# Mutating a minibinder against CD209 antigen-like protein E

The target is CD209 antigen-like protein E from Ovalentaria, possibly a single domain of it: LLCPTHWRYFKTKCYFVSTVKKNWTESRRACISEGADLVIINNHEEQSFVHGMLHKDQNAWIGLTDSLTEGVWMWVDKTPVTKSYWLPGQPNNYRGQDCGEMVQTDSGGKWNDDGCFSQQLWICEK

The starting binder is an 85-residue miniprotein: SFYKILIEKLLKLAEKFEKDGKEHKEEIKEVKKLLEEFKKIIGKSDVLSEEEKKIAKKIFEKLKKLAKKHGNHADEVDFYIAFFI

Folding the sequences together gives this model.
């Protein structure tokens, strides 16, 4: 098998969408417990695939936060963001600890910032 | 270094525990001292040695216990600790 049961294969990696909600940190730990981490999105094809895993009204945590260096968005592997898919007007520095989530729009998936302690679905990759 | 920034964040949270007026002043002082000493031990490297990881684990167990007693900061402590792999 290319991927474990309930994980989807895409371009050499396996992706999983949760069916329960957790805050960003607990979501990350859930991914790590499966030998994965929260999803990192580096290109349009990956953005489209990950967005397509979500149902129309679902939002989900991705591996993005600005809480380590305020105002500097980084992936969970400590790399900087290269291509971004933010909603218009985002990100904003609304709180001291913001994390990135995939959200649904009429034109496809976009990123939004939310307080890291909010409960959301999450997406792992490995 | 990346880990020194995380330790500074944790030190500020420990100071917030004192401002919340809760008991456990001795435990808070102990944890702050351990974090300051740990900050001095870690070098300029962004990679922790196995010994440094063991020291960090002991400090973080103490800090987690304090954070549970100070509920409204527990999630913040958990957030920063999760970056010490």

All structures and outcomes here are computational predictions, assessed at the binding interface, rather than measurements.

## Asp75Gly/Phe79Leu

Both mutations fall in the binder's fourth helix, where Asp75 rests against the target's Phe117 and Phe79 against its Trp24, Thr65 and Ser67. Modeled together, they appear to impair binding severely.

The variant has no reliable docked position. Glycine removes a side chain and tends to loosen helices, while leucine gives up an aromatic face, so either could be responsible. The starting design remains the baseline.

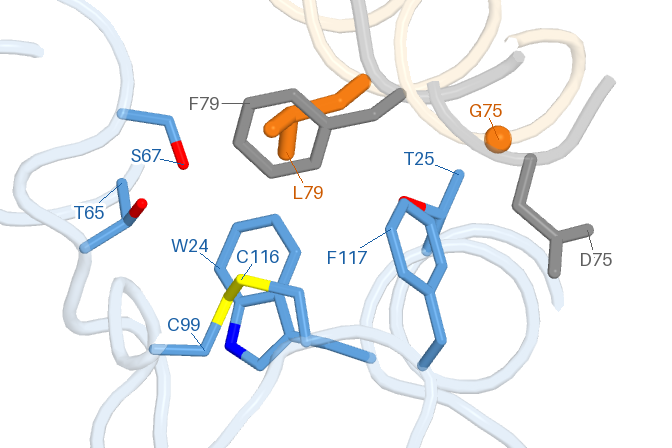
Asp75Gly/Phe79Leu near the target's Trp24, Thr65, Ser67 and Phe117, with old side chains in gray, new ones in orange and target residues in blue. Throughout, dashed lines are the polar contacts of just the one model drawn; the text counts only contacts that most of the models share.

## Glu76Met

Glu76, also in helix 4, lies against the target's Phe117. Putting methionine here should make binding weaker.

The binder's placement becomes uncertain. A nonpolar chain might seem a natural partner for phenylalanine, but glutamate may already supply enough contact through its methylene groups while keeping a water-friendly tip. The mutation is dropped.

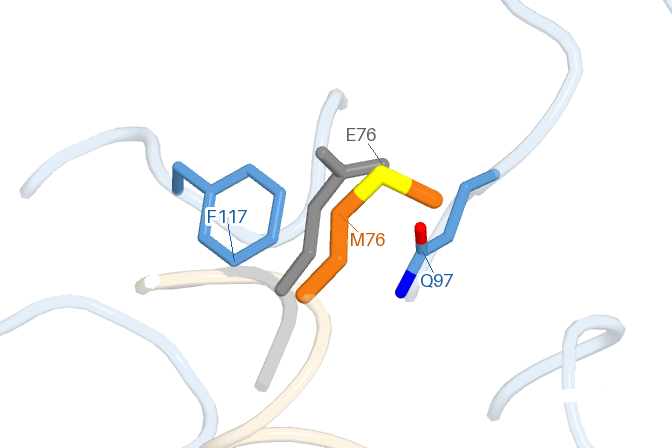
Glu76Met with the target's Gln97 and Phe117.

## Phe2Gln

In the binder's first helix, Phe2 presses against the target's Leu68 and Lys78. With Phe2Gln, the binder is predicted to grip the target less well.

No convincing binding mode emerges. A flexible amide is probably a poor substitute for a broad ring that can cover both leucine and the hydrocarbon stem of lysine. Phe2 stays in the baseline.

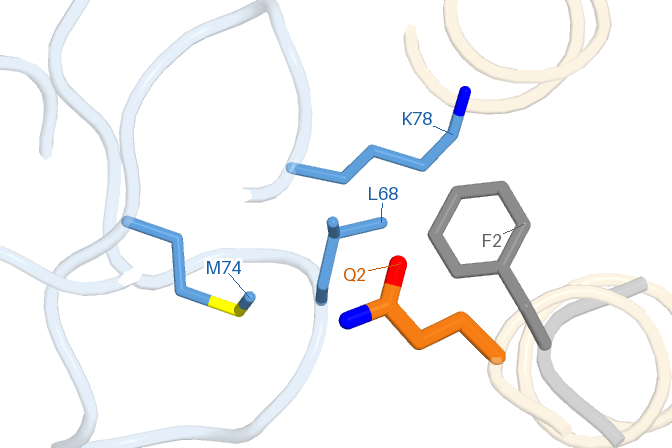
Phe2Gln beside the target's Leu68, Met74 and Lys78.

## Lys9Asp

Lys9, farther along helix 1, only grazes the target's Ser67 and Leu68. This variant models aspartate in its place, and binding appears to suffer greatly.

The complex can no longer be modeled with confidence, which such light contacts do not readily explain. A short, negative side chain may be unwelcome near Leu68, or may destabilize the binder's helix. Lysine is retained.

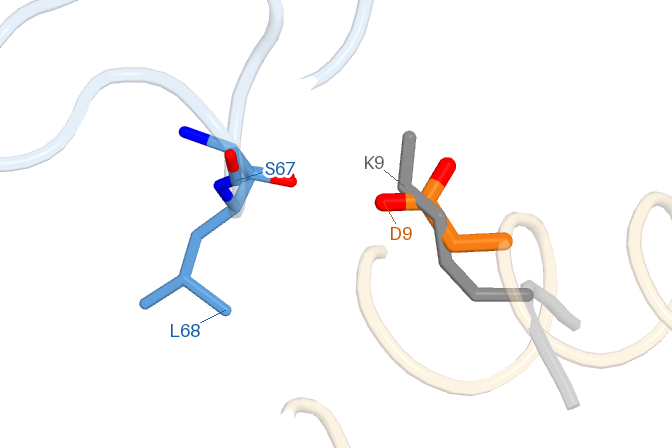
Lys9Asp near the target's Ser67 and Leu68.

## Phe79Tyr

This mutation adds a hydroxyl to the binder ring that contacts the target's Trp24, Thr65 and Ser67. It should make little difference to binding.

Tyr79 still sits against Trp24 and Ser67, reaches the target's Gln97 and hydrogen-bonds to Thr65. The site seems to tolerate a polar ring, though the new bond may only repay the cost of taking the hydroxyl out of water. The baseline is unchanged.

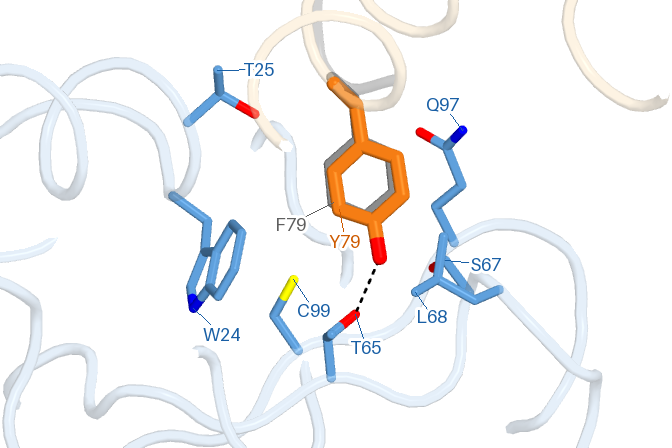
Phe79Tyr among target residues including Trp24, Thr65, Ser67 and Gln97.

## Glu76Tyr/Phe83His

In helix 4, Glu76 touches the target's Phe117, and Phe83 lies against its Trp24 and Leu68. With both mutations, the binder's predicted grip is far worse.

The model finds no dependable arrangement for the pair of proteins. Tyrosine may crowd Phe117, and histidine offers Trp24 and Leu68 a smaller, more polar surface, but the two effects cannot be separated. Neither mutation is kept.

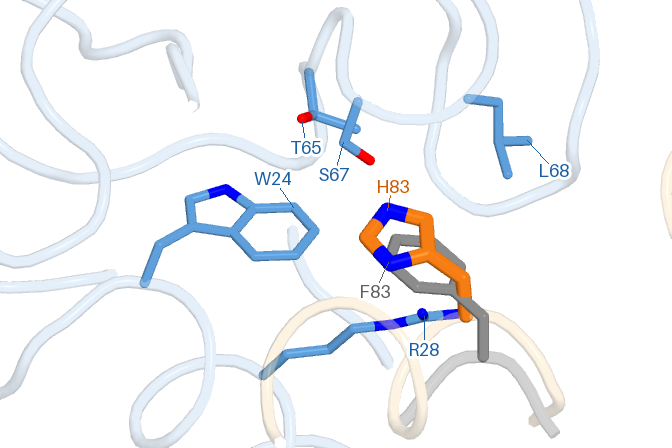
Phe83His, one of the two mutations, with the target's Trp24, Arg28, Thr65, Ser67 and Leu68.

## Phe79His

The baseline still has Phe79 against the target's Trp24, Thr65 and Ser67. The replacement modeled here is histidine, and it appears to enhance binding.

His79 keeps the contacts with Trp24 and Ser67, adds the target's Cys116 and Phe117, and hydrogen-bonds to its Thr25 and Ser67. Elsewhere, the binder's Ile5, Tyr80 and Phe83 gain contacts with Leu68, Ser67 and Thr65, respectively, and its Lys64 is no longer close to the target's similarly charged Arg29.

The site mixes aromatic and hydroxyl side chains. Compact imidazole probably serves both, with ring nitrogens better placed for hydrogen bonding than tyrosine's distant hydroxyl. This variant becomes the baseline.

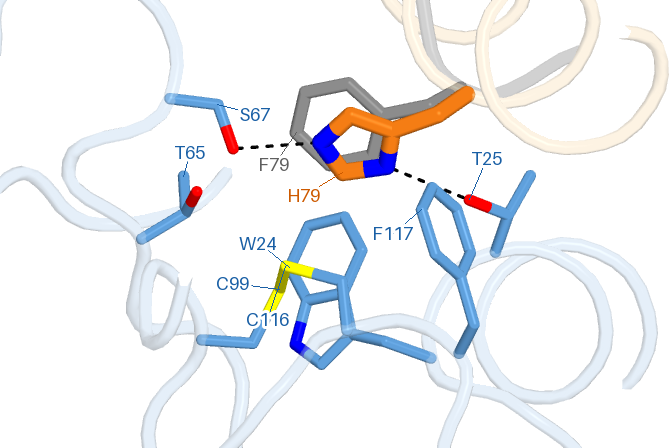
Phe79His surrounded by the target's Trp24, Thr25, Thr65, Ser67, Cys116 and Phe117.

## Asp75Tyr/His79Leu

The binder's Asp75 contacts the target's Phe117, while His79 nestles among Trp24, Ser67, Cys116 and Phe117 and hydrogen-bonds to Thr25 and Ser67. Introducing tyrosine and leucine should make binding much weaker.

The docking is now unreliable. Leucine cannot make histidine's side-chain hydrogen bonds, and tyrosine may be too bulky at 75. Both variants containing Leu79 fare badly, but each also alters position 75, so leucine alone cannot be blamed. The baseline stands.

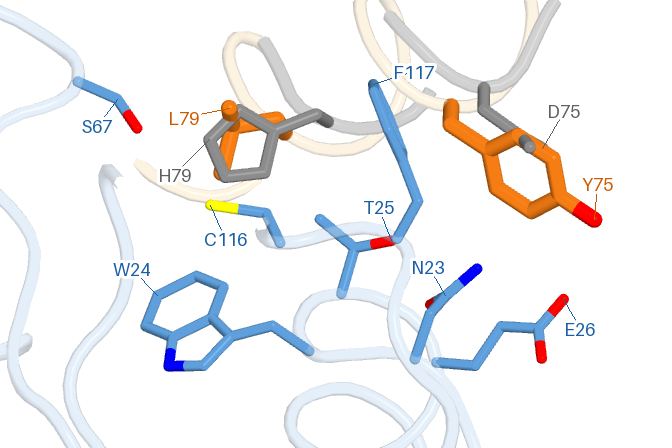
Asp75Tyr/His79Leu near the target's Trp24, Thr25, Ser67, Cys116 and Phe117.

## Tyr80His

Tyr80 in helix 4 leans on the target's Ser67. With Tyr80His, the binder is expected to hold the target less firmly.

His80 only brushes Ser67 and the target's Gln97. The binder's Lys9 gains a hydrogen bond to the Ser67 backbone, apparently without making up the loss. The smaller ring probably lacks the reach to cover this surface, and Tyr80 is retained.

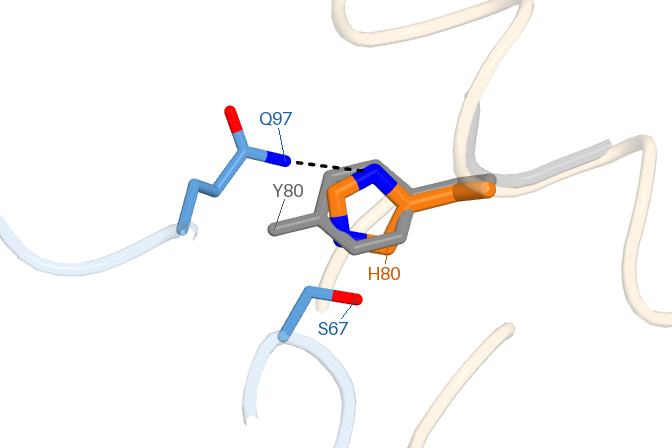
Tyr80His with the target's Ser67 and Gln97.

## Asp46Asn

Asp46 sits in a binder loop, in marginal contact with the target's Lys78. Modeling asparagine here appears to leave binding essentially unaffected.

Asn46 has no persistent target contact, and the binder's Tyr3 loses its hydrogen bond to Lys78. These peripheral interactions may contribute little, perhaps because water competes for them. The mutation is not carried forward.

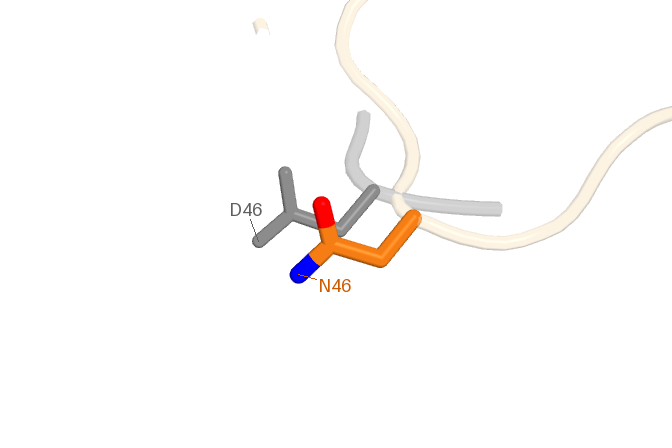
Asp46Asn, with no target residue close enough to be drawn.

## Ile81Arg

Ile81 in helix 4 makes only glancing contact with the target's Arg29. Adding Ile81Arg to the binder should weaken binding sharply.

No trustworthy complex results. The new positive charge could repel Arg29 and disturb its salt bridge with the binder's Asp78, and losing isoleucine might also loosen the binder's own packing. Ile81 stays.

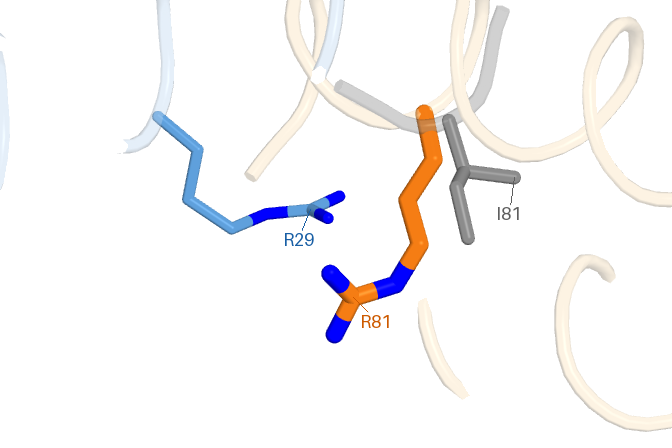
Ile81Arg next to the target's Arg29.

## Ala82Trp

Ala82, near the end of helix 4, forms a backbone hydrogen bond with the target's Arg28. With tryptophan here, the predicted grip is worse.

Trp82 preserves that bond and adds contacts with the target's Thr25, Arg29 and Ile32, so the contacts alone do not explain the decline. The large indole may strain the fit against this target helix. The baseline keeps alanine.

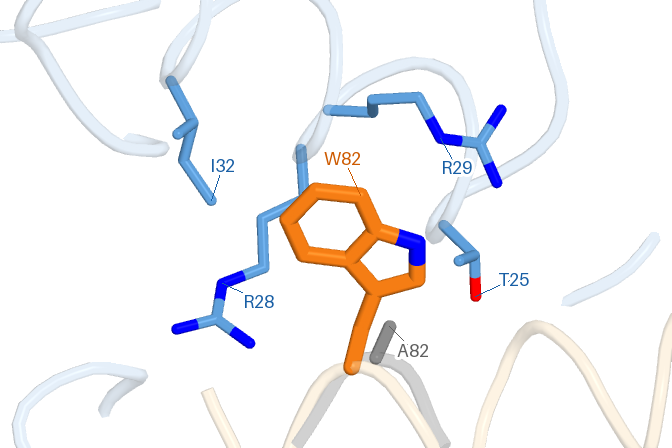
Ala82Trp with the target's Thr25, Arg28, Arg29 and Ile32.

## Leu6Asp/Asp75Val

Leu6 in helix 1 meets the target's Leu68, and Asp75 in helix 4 meets its Phe117. The two mutations, modeled together, appear to impair binding heavily.

The binder has no well-defined position on the target. Aspartate puts a charge into a leucine-to-leucine contact, and beta-branched valine is a mediocre helix former. Either or both could matter, and both are discarded.

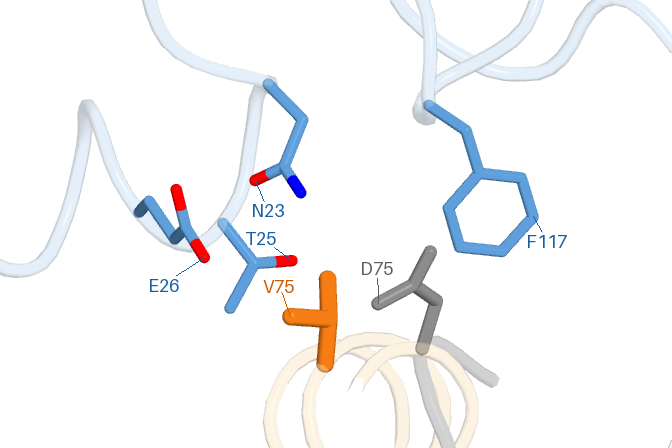
Asp75Val, one of the two mutations, near the target's Asn23, Thr25, Glu26 and Phe117.

## Phe2Tyr

The binder's Phe2 covers the target's Leu68 and Lys78. Changing it to tyrosine should make binding tighter.

Tyr2 touches the same residues, so no new contact accounts for the gain. Together with the glutamine variant, this suggests that the ring matters, while a hydroxyl may suit the partly exposed surroundings of a lysine. Tyr2 joins His79 in the baseline.

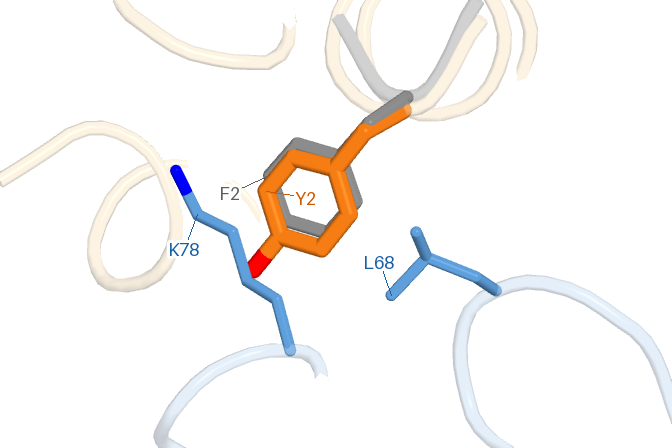
Phe2Tyr against the target's Leu68 and Lys78.

## Lys64Glu/Asp75Gln

Lys64 in helix 3 has no lasting target contact in the baseline, and Asp75 rests on the target's Phe117. With these mutations, the binder is predicted to grip the target better.

Glu64 also stays clear of the target, and Gln75 still contacts Phe117. Glutamate could help at a distance, since position 64 lies near the target's Arg29 in the starting design. Glutamine is neutral, longer than aspartate and more favorable in a helix. Neither is tested alone, so the credit belongs to the pair, and both enter the baseline.

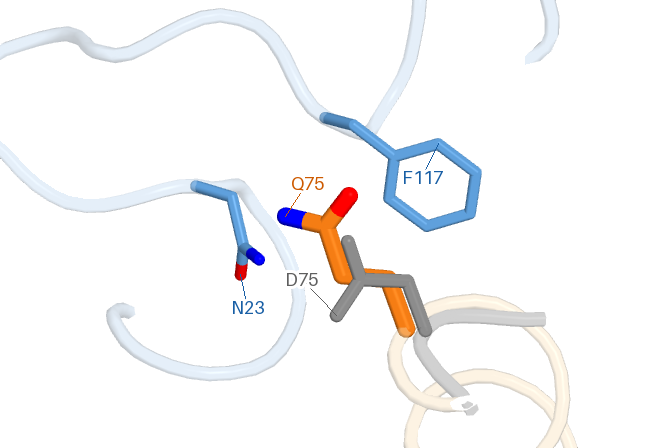
Asp75Gln, one of the two mutations, with the target's Asn23 and Phe117.

## Asp78Trp

Asp78 in helix 4 forms a salt bridge with the target's Arg29. Modeling tryptophan in its place appears to impair binding greatly.

Trp78 lies against Arg29, but the charge pairing is gone. The binder's Tyr80 gains contact with the target's Leu68, while its Asp46 loses a backbone hydrogen bond to the target's Lys78. An aromatic ring seems unable to replace the carboxylate, and its bulk may shift the binder. Asp78 is kept.

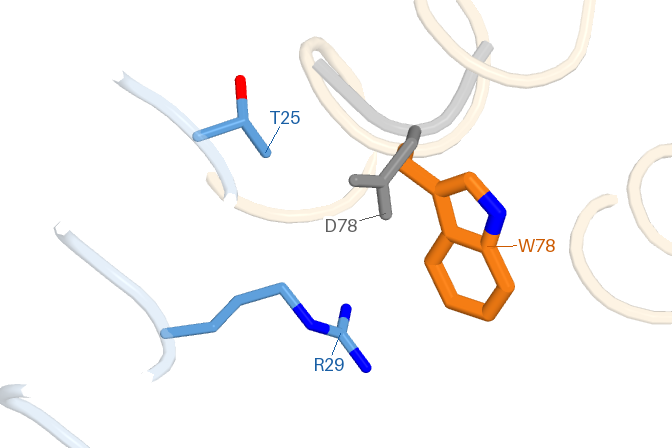
Asp78Trp beside the target's Thr25 and Arg29.

## Tyr80Ile

The binder's Tyr80 still rests on the target's Ser67. Substituting isoleucine should make binding weaker.

Ile80 makes no consistent target contact, although the binder's Lys9 again hydrogen-bonds to the Ser67 backbone. As with histidine, the shorter side chain probably cannot span the gap. The baseline retains tyrosine.

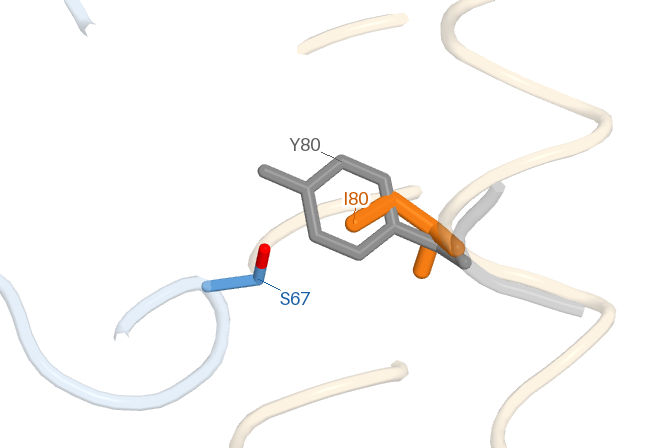
Tyr80Ile near the target's Ser67.

## The resulting design

The best design carries Phe2Tyr/Lys64Glu/Asp75Gln/Phe79His. It is predicted to bind far better than the starting design, with a confidently modeled interface.

Its sequence is: SYYKILIEKLLKLAEKFEKDGKEHKEEIKEVKKLLEEFKKIIGKSDVLSEEEKKIAKKIFEKLEKLAKKHGNHAQEVDHYIAFFI

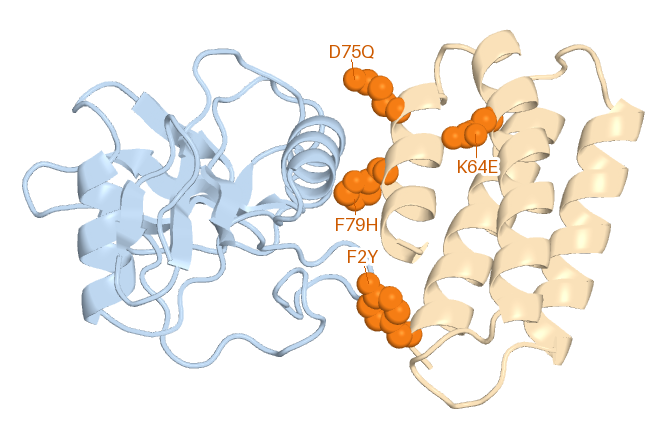
The whole final complex, with the target in pale blue, the binder in pale orange and side chains that differ from the start as orange spheres.

## What this target wants from a binder

The predictions favor an interface carried by helix 4 and supported by helix 1. At binder position 79, they prefer histidine, which fits against the target's Trp24, Cys116 and Phe117 while hydrogen-bonding to Thr25 and Ser67. Around it, they favor an acid at 78 for the target's Arg29, a long aromatic side chain at 80 for Ser67, and small alanine at 82, whose backbone bonds to Arg28. Polar Gln75 and Glu76 lie against the target's Phe117, though Gln75 is supported only in combination with Glu64. Phe83 covers the target's Trp24 and Leu68, but is never tested alone.

In helix 1, the predictions favor an aromatic residue at 2, preferably tyrosine, against the target's Leu68 and Lys78. The binder's Ile5, Leu6 and Lys9 complete the hydrocarbon cover over Leu68.

They disfavor aspartate at binder position 9, glutamine at 2, methionine at 76, shorter side chains at 80, arginine at 81 near the target's Arg29, and tryptophan at 78 or 82. Leucine at 79 and aspartate at 6 are also suspect, though seen only in double mutants. Added bulk and extra contacts do not by themselves improve predicted binding to this surface.